Antibody Fv variants against a DUF2314 domain-containing protein from Aeromonas

This site on the Aeromonas DUF2314 domain-containing protein poses a problem of mixed chemistry. Acidic side chains lie among prolines and phenylalanines in its loops, while its strands present lysine and arginine alongside aromatic rings. A binder has to cover nonpolar surface while finding partners for the charges it takes out of water.

Target sequence, possibly one domain of the protein: MKPYKLTNAEEKAAAFPNTFKLPDAEARASLGPGIYAKLGFEPCIENCPTERMWVLVLNRLEGQPYLYEGILKNDPEFFPPEMLSCYDVVHFSPEHILDILRP

Starting Fv: VH: EVQLVQSGAEVKKPGASVKVSCKASGYTNTFYSIHWVRQAPGQGLEWIGYIPPINGTTTYRRKFQGRVTMTADTSTSTVYMELSSLRSEDTAVYYCARKDTDTGAFDYWGQGTLVTVSS VL: DVQVTQSPSSLSASVGDRVTITCRSSQSYDPGILALELSWYLHKPGKAPQLLIYEGSNRASGVPDRFSGSGSGTDFTLTISSLQPEDFATYYCQQDIGRQRTFGQGTKVEIK

In silico complex, binder last:
């Protein structure tokens, strides 16, 4: 059981179109190893805020439900280390991507 | 309006402890961690550590480990930093700062608290 | 420990000058993330520090467009395109690495 849910960035952008902008759908669908994606980590702890953190993409996945596998590259402040830590594996899809960094 | 209001200036002798408060208003304090930063006379900014008020899981700069304690009282929206075994080099202005959860940067700062350690 | 070094330590400039301040991380654990976790602050005596730039290049709310940040890898730059009287201050970069935050030693910008 994951200690978090990922924010659906596509739904957020649709709900707040004047204040929330995403990378375009082609960019979000075309990540590969070495690219960073910003995701929103919503704790399953009552009254904890969402943390927006960066994930380094390691693999594209062929099957569903996720297109990408990566590792977390920030240290969470609102998750205890045993629940979520830097270098933990994260599975996600294009709808979860808030921002992209291509180093 | 987001505000961080700190307790007043303190004068201490070497070996004593000091406890500085930082009261938050204008936002829900459990949603943001509070970081502490100091500046000694003629020196740059020095990060001390942080506390997320919702769970109290602190992280301190390694050089302060064992001398600093941060606590939170969510009912009063107040965070405290206590520094023990004071030395003259601990004389500084101590700031609290709120970390923005989107950017990771310190978007709001307290007014600062001067702590003077003199024999 | 990772160190963050600013250059120069101080400079003298006139109103209207273009000012460039650099910030360098001593070692890179993950050069992609260093840009994402770099911020710039302005600090005047008797006042709290003020955020200027976050994530390497994004201006904070209310910061004039004469301030810009750039850089990659371990090297980052704050540029003030046309220095104003209110810009005479000390500038700090800050890096967040491994749950530790490190400020550069500061760059004092003084009136010539």
């Amino acid at each position: 059981m994951k200690p978090y849910k990922l924010t659906n960035a596509e739904e957020k952008a649709a709900a707040f179109p004047n204040t929330f902008k995403l990378p375009d759908a082609e960019a979000r669908a075309s990540l590969g190893p070495g690219i960073y994606a910003k995701l929103g980590f919503e704790p399953c702890i009552e009254n904890c805020p969402t943390e927006r953190m960066w994930v380094l993409v390691l693999n594209r996945l062929e099957g569903q439900p996720y297109l990408y596998e990566g590792i977390l590259k920030n240290d969470p402040e609102f998750f205890p280390p045993e629940m979520l830590s830097c270098y933990d594996v994260v599975h996600f899809s294009p709808e979860h991507i808030l921002d992209i960094l291509r180093p | 309006e987001v505000q961080l209001v700190q307790s007043g200036a303190e004068v201490k002798k070497p070996g004593a402890s000091v406890k500085v408060s930082c009261k938050a208003s204008g936002y829900t304090n459990t949603f943001y961690s509070i970081h502490w930063v100091r500046q000694a006379p003629g020196q740059g900014l020095e990060w001390i550590g942080y506390i997320p008020p919702i769970n109290g899981t602190t992280t301190y700069r390694r050089k302060f480990q064992g001398r600093v304690t941060m606590t939170a009282d969510t009912s009063t929206s107040t965070v405290y930093m206590e520094l023990s075994s004071l030395r003259s080099e601990d004389t500084a202005v101590y700031y609290c700062a709120r970390k923005d959860t989107d950017t990771g940067a310190f978007d709001y700062w307290g007014q600062g608290t001067l702590v003077t350690v003199s024999s | 420990d990772v160190q963050v070094t600013q250059s120069p330590s101080s400079l003298s400039a006139s109103v209207g000058d273009r000012v460039t301040i650099t910030c360098r991380s001593s070692q890179s654990y993950d050069p992609g993330i260093l840009a994402l976790e770099l911020s710039w602050y302005l600090h005047k005596p008797g006042k709290a520090p003020q955020l200027l730039i976050y994530e390497g290049s994004n201006r904070a709310s209310g910061v004039p467009d004469r301030f810009s940040g750039s850089g990659s890898g371990t090297d980052f730059t704050l540029t003030i395109s046309s220095l104003q009287p209110e810009d005479f201050a000390t500038y700090y970069c800050q890096q967040d690495i491994g749950r530790q935050r490190t400020f550069g030693q500061g760059t004092k910008v003084e009136i010539k």

All structures and binding outcomes here come from computation, not measurement. Numbering is sequential along each chain. Binder residues are marked VH or VL, and unmarked residues belong to the target. Each variant is made from and compared with the template, the best design up to that point.

1. Replacing VH isoleucine 54 and VL arginine 99 with phenylalanine is computed to be unfavorable. In CDR-H2, VH Phe54 keeps the isoleucine's contact with Cys48 but loses Phe78. In CDR-L3, VL Phe99 lies against Asp75 and Pro76 and bonds to Asp75 through its backbone, but lacks the arginine's hydrogen bond to the Pro76 backbone. Either loss could matter. The starting design remains the template.

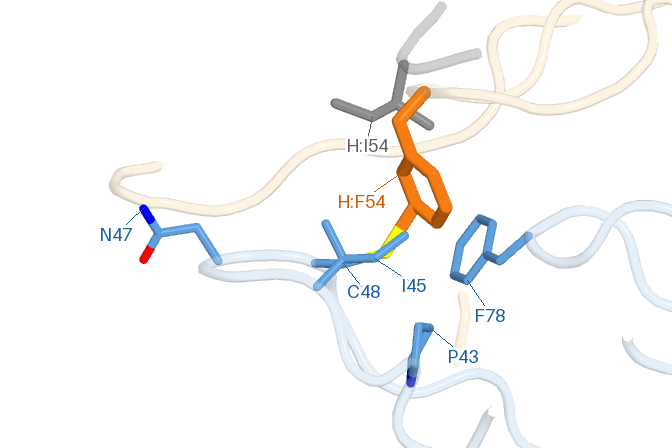
VH isoleucine 54 to phenylalanine near Cys48 and Phe78, with the old side chain gray, the new one orange and target residues blue. These views use one predicted model apiece and draw its polar contacts as dashes; some don't hold up in repeat predictions, and the text doesn't count them.

2. With VH phenylalanine 31 to asparagine, VH asparagine 55 to tyrosine and VL tyrosine 29 to glutamate, the variant is expected to be a stronger binder. Where VH Asn55 only grazes Glu77 and Phe78, the tyrosine reaches from CDR-H2 to Pro43, Ile45, Cys48, Phe79, Pro80 and Met83. Covering this nonpolar patch plausibly helps, although the effect is not isolated. VH Asn31 keeps Pro49 but gives up Asn47, and neither side chain at VL 29 makes a lasting contact. All three replacements enter the template.

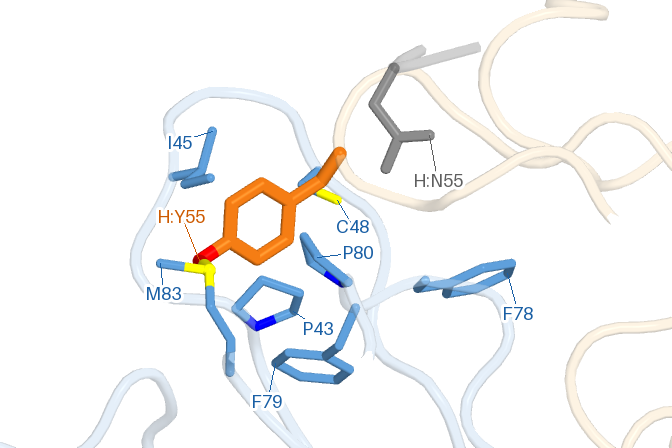
VH asparagine 55 to tyrosine near Pro43, Ile45, Phe79 and Pro80, with the old binder laid onto the new pose.

3. VL isoleucine 33 to threonine and VL isoleucine 97 to tyrosine make the modelled interaction stronger. VL Tyr97 in CDR-L3 forms a hydrogen bond to Tyr87, whereas the isoleucine merely brushes Asp75. The smaller VL Thr33 in CDR-L1 stays against Lys73 but leaves Tyr36 and Trp54, and VL Glu55 gains a hydrogen bond to Trp54. The new polar pairings may outweigh the lost packing. Both replacements are carried forward.

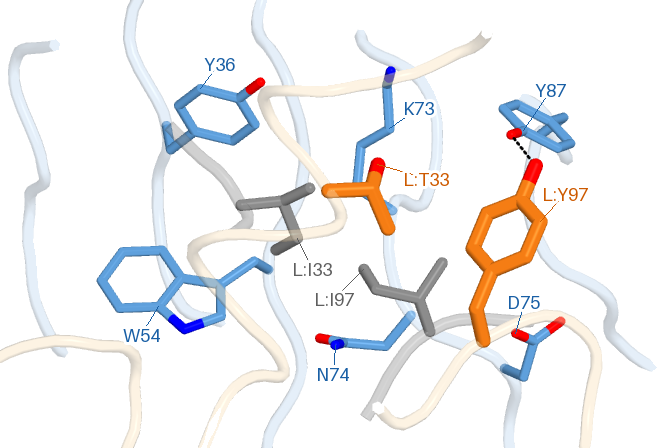
VL isoleucine 33 to threonine and VL isoleucine 97 to tyrosine, with Tyr36, Trp54, Lys73 and Tyr87.

4. A variant combining VH histidine 35 to lysine with VL glycine 98 to lysine is far inferior by the score. VH His35 in CDR-H1 hydrogen-bonds to Glu77, but the lysine finds no stable partner despite its complementary charge, suggesting that geometry matters here. VL Lys98 keeps the glycine's backbone bond to Asp75, while VH Tyr55 loses Pro43, Phe79 and Pro80. Neither replacement is kept.

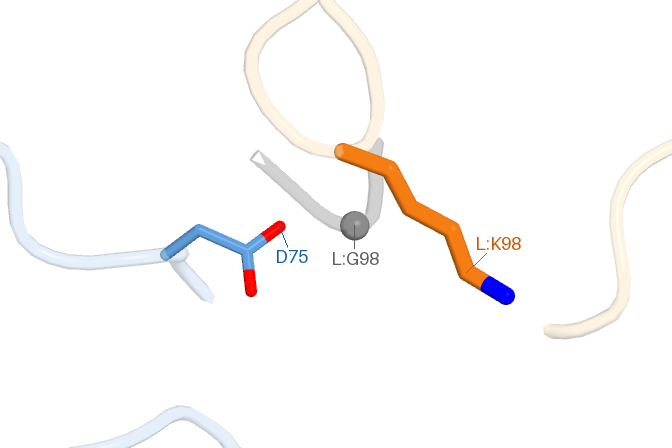
VL glycine 98 to lysine beside Asp75.

5. VH proline 53 to leucine and VL glutamate 37 to aspartate leave the modelled interaction about the same. The leucine abandons the proline's contacts with Pro49 and Phe78, while the shorter acid still hydrogen-bonds to Asn74. VH Lys99 loses its salt bridge to Glu77, but VH Ile54 meets Cys48 and VH Thr101 gains a backbone bond to Arg52, perhaps balancing the losses. The template stands.

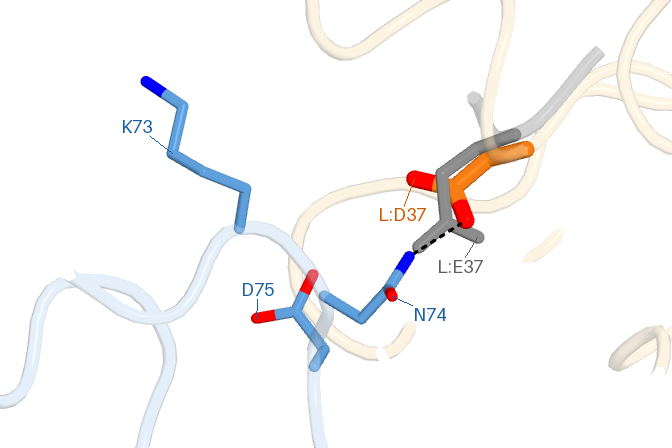
VL glutamate 37 to aspartate, with Lys73, Asn74 and Asp75.

6. After VH serine 33 to methionine and VL glycine 32 to leucine, the Fv is less likely to bind, by the model. Both add nonpolar contact: the methionine with Pro49 and Phe78, and the leucine with Tyr36, Leu101 and Pro103, where glycine hardly reaches Tyr36. However, the serine's hydrogen bond to Glu77 disappears, and extra packing may not repay a carboxylate's loss of a partner. Both replacements are dropped.

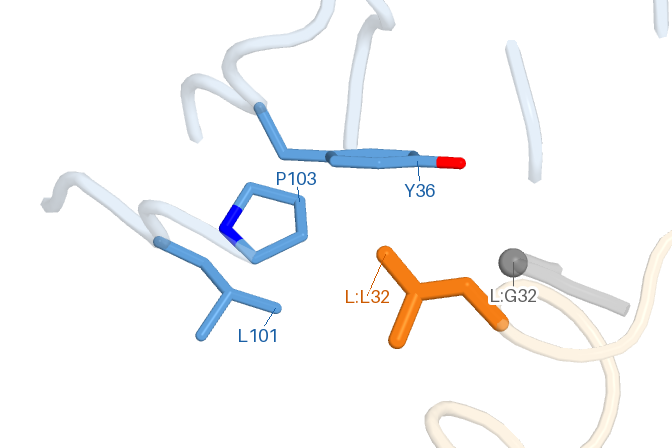
VL glycine 32 to leucine, with Tyr36, Leu101 and Pro103.

7. Changing VH tyrosine 55 to leucine and VL threonine 33 to phenylalanine is computed to be roughly neutral. The leucine trades Pro43, Ile45, Phe79 and Pro80 for Cys48 and Phe78, and neighboring CDR-H2 contacts rearrange. VL Phe33 retains Lys73 and adds packing and a backbone bond to Tyr36. One set of mostly nonpolar contacts seems to substitute for another, and the template is unchanged.

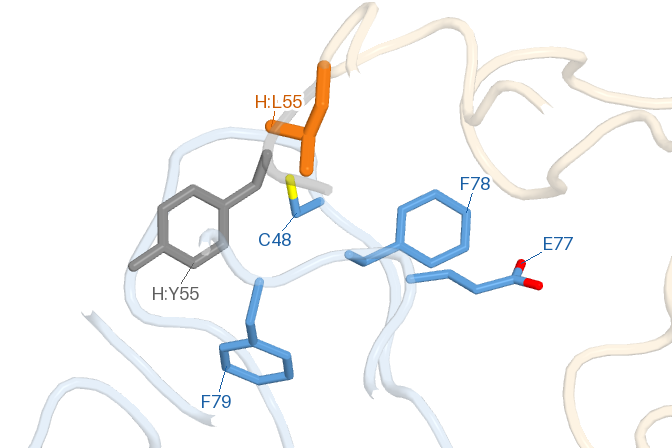
VH tyrosine 55 to leucine near Cys48 and Phe78, with the old binder laid onto the new pose.

8. VL leucine 36 to tryptophan with VL tyrosine 97 to glutamine is expected to give a weaker binder. The larger ring in CDR-L1 adds Lys73 and Leu101 to the leucine's contacts with Tyr36 and Trp54. The glutamine, however, loses the hydrogen bond to Tyr87, and VL Glu37 loses its bond to Asn74. The cost could lie in the missing tyrosine or in accommodating the tryptophan. The template is retained.

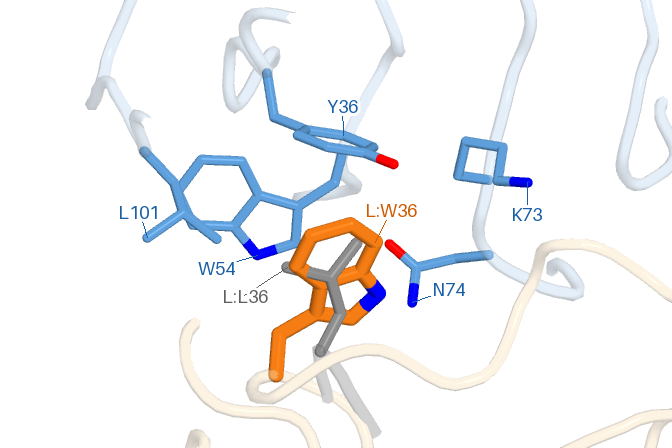
VL leucine 36 to tryptophan, with Tyr36, Trp54, Lys73 and Leu101.

9. Together, VH lysine 99 to isoleucine, VH threonine 101 to aspartate and VL aspartate 30 to tryptophan are computed to be highly unfavorable. In CDR-H3, isoleucine removes the salt bridges to Glu51 and Glu77 and offers no polar group in return, while aspartate gives up the threonine's packing against Phe78. VL Trp30 rests on Lys73 but forfeits the salt bridge to it and a hydrogen bond to Tyr87. These losses probably add up, and the variant is set aside.

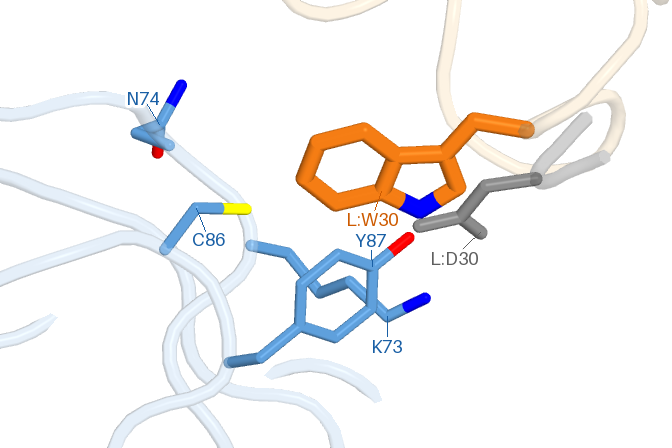
VL aspartate 30 to tryptophan, with Lys73 and Tyr87.

10. VH histidine 35 to arginine and VL leucine 36 to aspartate make the Fv far less likely to bind, by the model. The variant cannot be placed reliably on the target, so its contacts are unknown. In the template, the histidine bonds to Glu77 and the leucine lies against Tyr36 and Trp54. Arginine may be too long for the first role, and a carboxylate is poorly suited to the second. Neither is adopted.

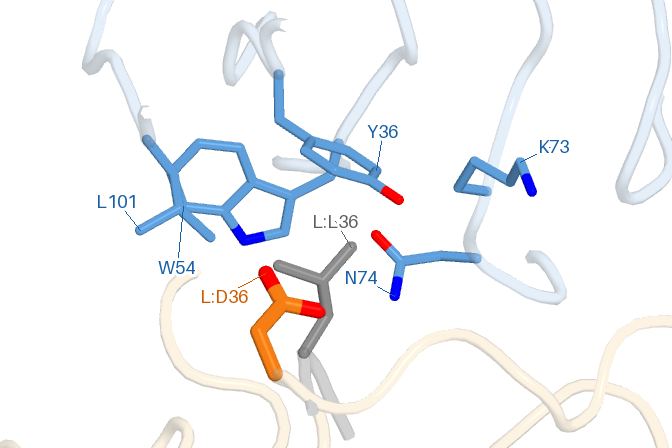
VL leucine 36 to aspartate near Tyr36 and Trp54, with the variant laid onto the template's pose.

11. With VH threonine 101 to leucine and VL glutamate 37 to aspartate, the modelled interaction gets weaker. The contacts do not explain this: VH Leu101 keeps Phe78 and adds a backbone bond to Arg52, and VL Asp37 preserves the bond to Asn74. Since that aspartate also occurs in the neutral variant 5, the leucine is the likelier cause, though neither is tested alone. The template stays.

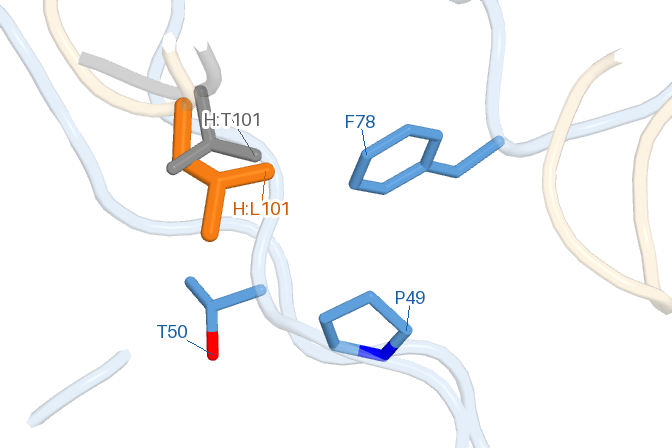
VH threonine 101 to leucine, with Pro49, Thr50 and Phe78.

12. The pair VL glycine 32 to aspartate and VL arginine 101 to lysine is about level with the template by the score. Lysine preserves the salt bridge from CDR-L3 to Glu77, suggesting that either cation can serve. VL Asp32, like the glycine, only skims Tyr36. The pair is not carried forward.

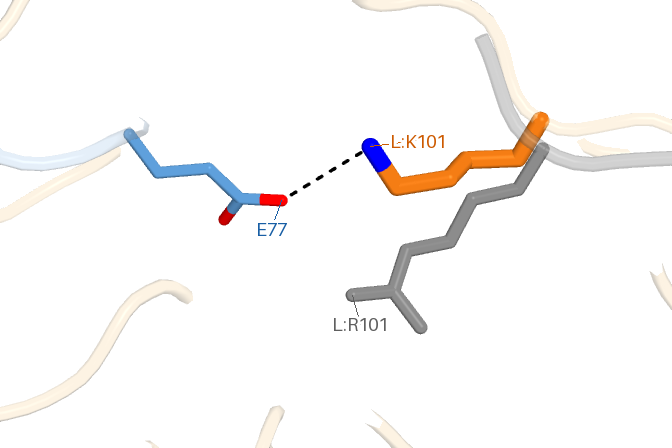
VL arginine 101 to lysine beside Glu77.

13. VH lysine 99 to asparagine and VL glutamate 37 to leucine yield a variant that is superior by the score. A hydrogen bond from VH Asn99 to Glu77 replaces the salt bridges to Glu51 and Glu77, and VL Leu37 gives up the bond to Asn74. Elsewhere, VL Glu29 now engages Lys73 and Tyr87, and VL Asp96 no longer sits close to the like-charged Glu77. These shifts, or a lower cost of burying neutral side chains, may explain the gain. This variant becomes the template.

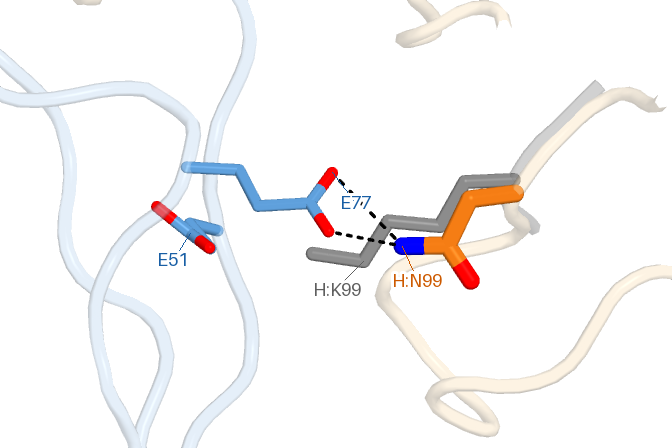
VH lysine 99 to asparagine, with Glu51 and Glu77.

14. Changing VL threonine 33 to glutamine and VL glutamate 55 to tryptophan is computed to be unfavorable. The glutamine exchanges hydrogen bonds to Tyr36 for bonds to Tyr87 and the Lys73 backbone, and VL Glu29 loses its bonds to those two residues. In CDR-L2, the tryptophan still touches Trp54 but lacks the glutamate's hydrogen bond to it and its salt bridge with Lys38, a plausible cost. Neither replacement is kept.

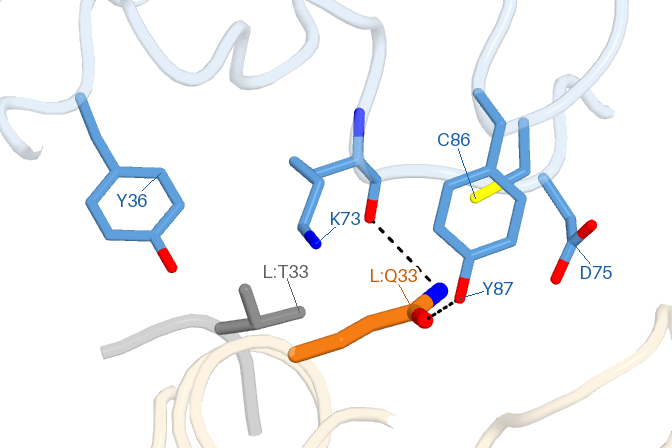
VL threonine 33 to glutamine, with Tyr36, Lys73 and Tyr87.

15. An Fv with VH proline 53 to isoleucine, VH glycine 56 to serine and VL glutamate 55 to valine is expected to be a much weaker binder. None of the new residues holds a persistent contact. The proline's packing against Pro49 and Phe78 vanishes, as do the glutamate's bonds to Lys38 and Trp54. VH Tyr55 also leaves Pro43, Ile45 and Phe79, possibly because replacing both proline and glycine reshapes CDR-H2. The template is unchanged.

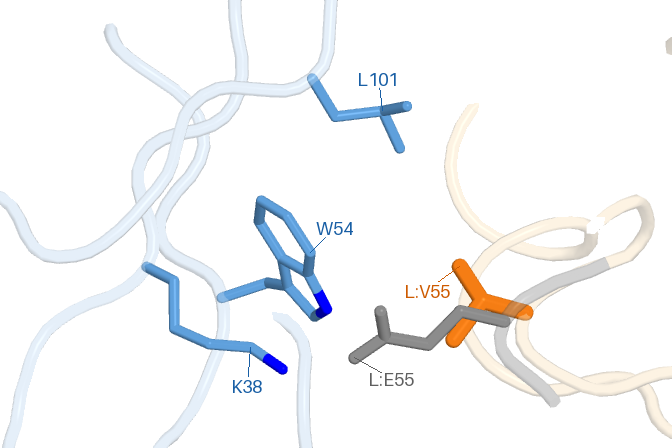
VL glutamate 55 to valine, with Lys38, Trp54 and Leu101.

16. VL proline 31 to valine with VL arginine 99 to histidine weakens the modelled interaction. The valine loses the proline's backbone hydrogen bond to Tyr36, and VL Glu29 loses its bonds to Lys73 and Tyr87, so the rigid proline may help organize CDR-L1. The shorter histidine keeps Asp75 but no longer reaches Pro81. Both replacements are discarded.

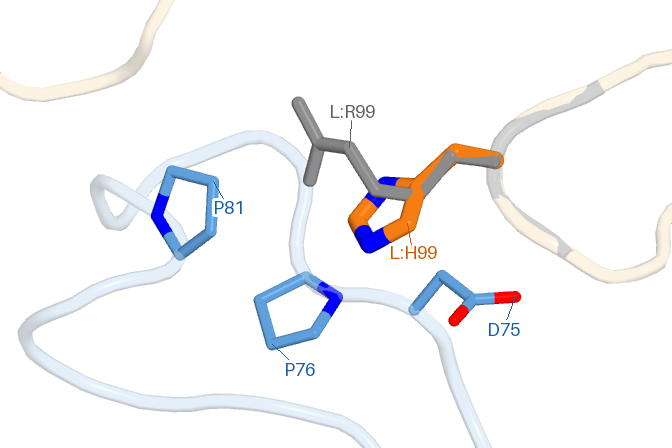
VL arginine 99 to histidine, with Asp75, Pro76 and Pro81.

17. Combining VH asparagine 29 to phenylalanine with VL threonine 33 to phenylalanine is inferior by the score. VH 29 has no stable contact in either form. VL Phe33 lies against Tyr36, Trp54 and Lys73 but loses the threonine's hydrogen bonds to Tyr36. The threonine lacks those bonds in the template for variant 7, which may be why phenylalanine is tolerated there, although an indirect effect of VH Phe29 is also possible. The template stands.

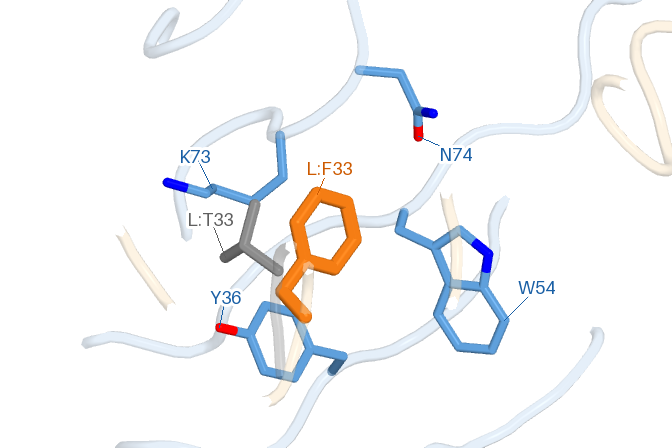
VL threonine 33 to phenylalanine, with Tyr36, Trp54 and Lys73.

The best design overall is variant 13, which is expected to be a much stronger binder than the start and has a confidently predicted interface. It carries VH Asn31, Tyr55 and Asn99, together with VL Glu29, Thr33, Leu37 and Tyr97.

Final Fv: VH: EVQLVQSGAEVKKPGASVKVSCKASGYTNTNYSIHWVRQAPGQGLEWIGYIPPIYGTTTYRRKFQGRVTMTADTSTSTVYMELSSLRSEDTAVYYCARNDTDTGAFDYWGQGTLVTVSS VL: DVQVTQSPSSLSASVGDRVTITCRSSQSEDPGTLALLLSWYLHKPGKAPQLLIYEGSNRASGVPDRFSGSGSGTDFTLTISSLQPEDFATYYCQQDYGRQRTFGQGTKVEIK

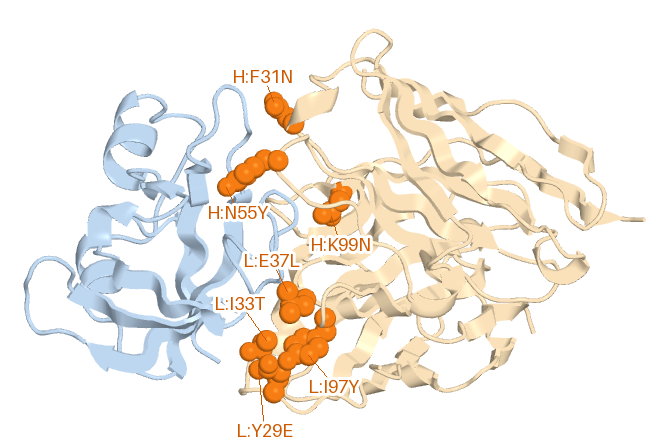
The final complex, with the target pale blue, the binder pale orange and side chains that differ from the start as orange spheres.

Because replacements are made in groups, preferences at single positions are inferences. The predictions favor surrounding Glu77 with compact hydrogen-bonding side chains (VH Ser33, VH His35 and VH Asn99) and a cation at VL 101. For the nonpolar loops, they favor a residue that packs well at VH 55, either tyrosine against Pro43, Ile45, Phe79 and Pro80 or perhaps leucine, with VH Thr101 beside Phe78.

Acids suit the target's basic residues: VH Asp102 for Lys38 and Arg52, VL Glu55 for Lys38, and VL Glu29 and VL Asp30 for Lys73. The aromatic surface takes a leucine at VL 36, with hydrogen bonds to Tyr36 from VL Thr33 and the VL Pro31 backbone, and to Tyr87 from VL Tyr97. VL Arg99 is preferred beside Asp75.

The predictions disfavor long cations at VH 35, nonpolar residues in place of the partners of Glu77, an acid at VL 36 and loss of the acid at VL 55. Added bulk is generally not favored when it costs these polar pairings.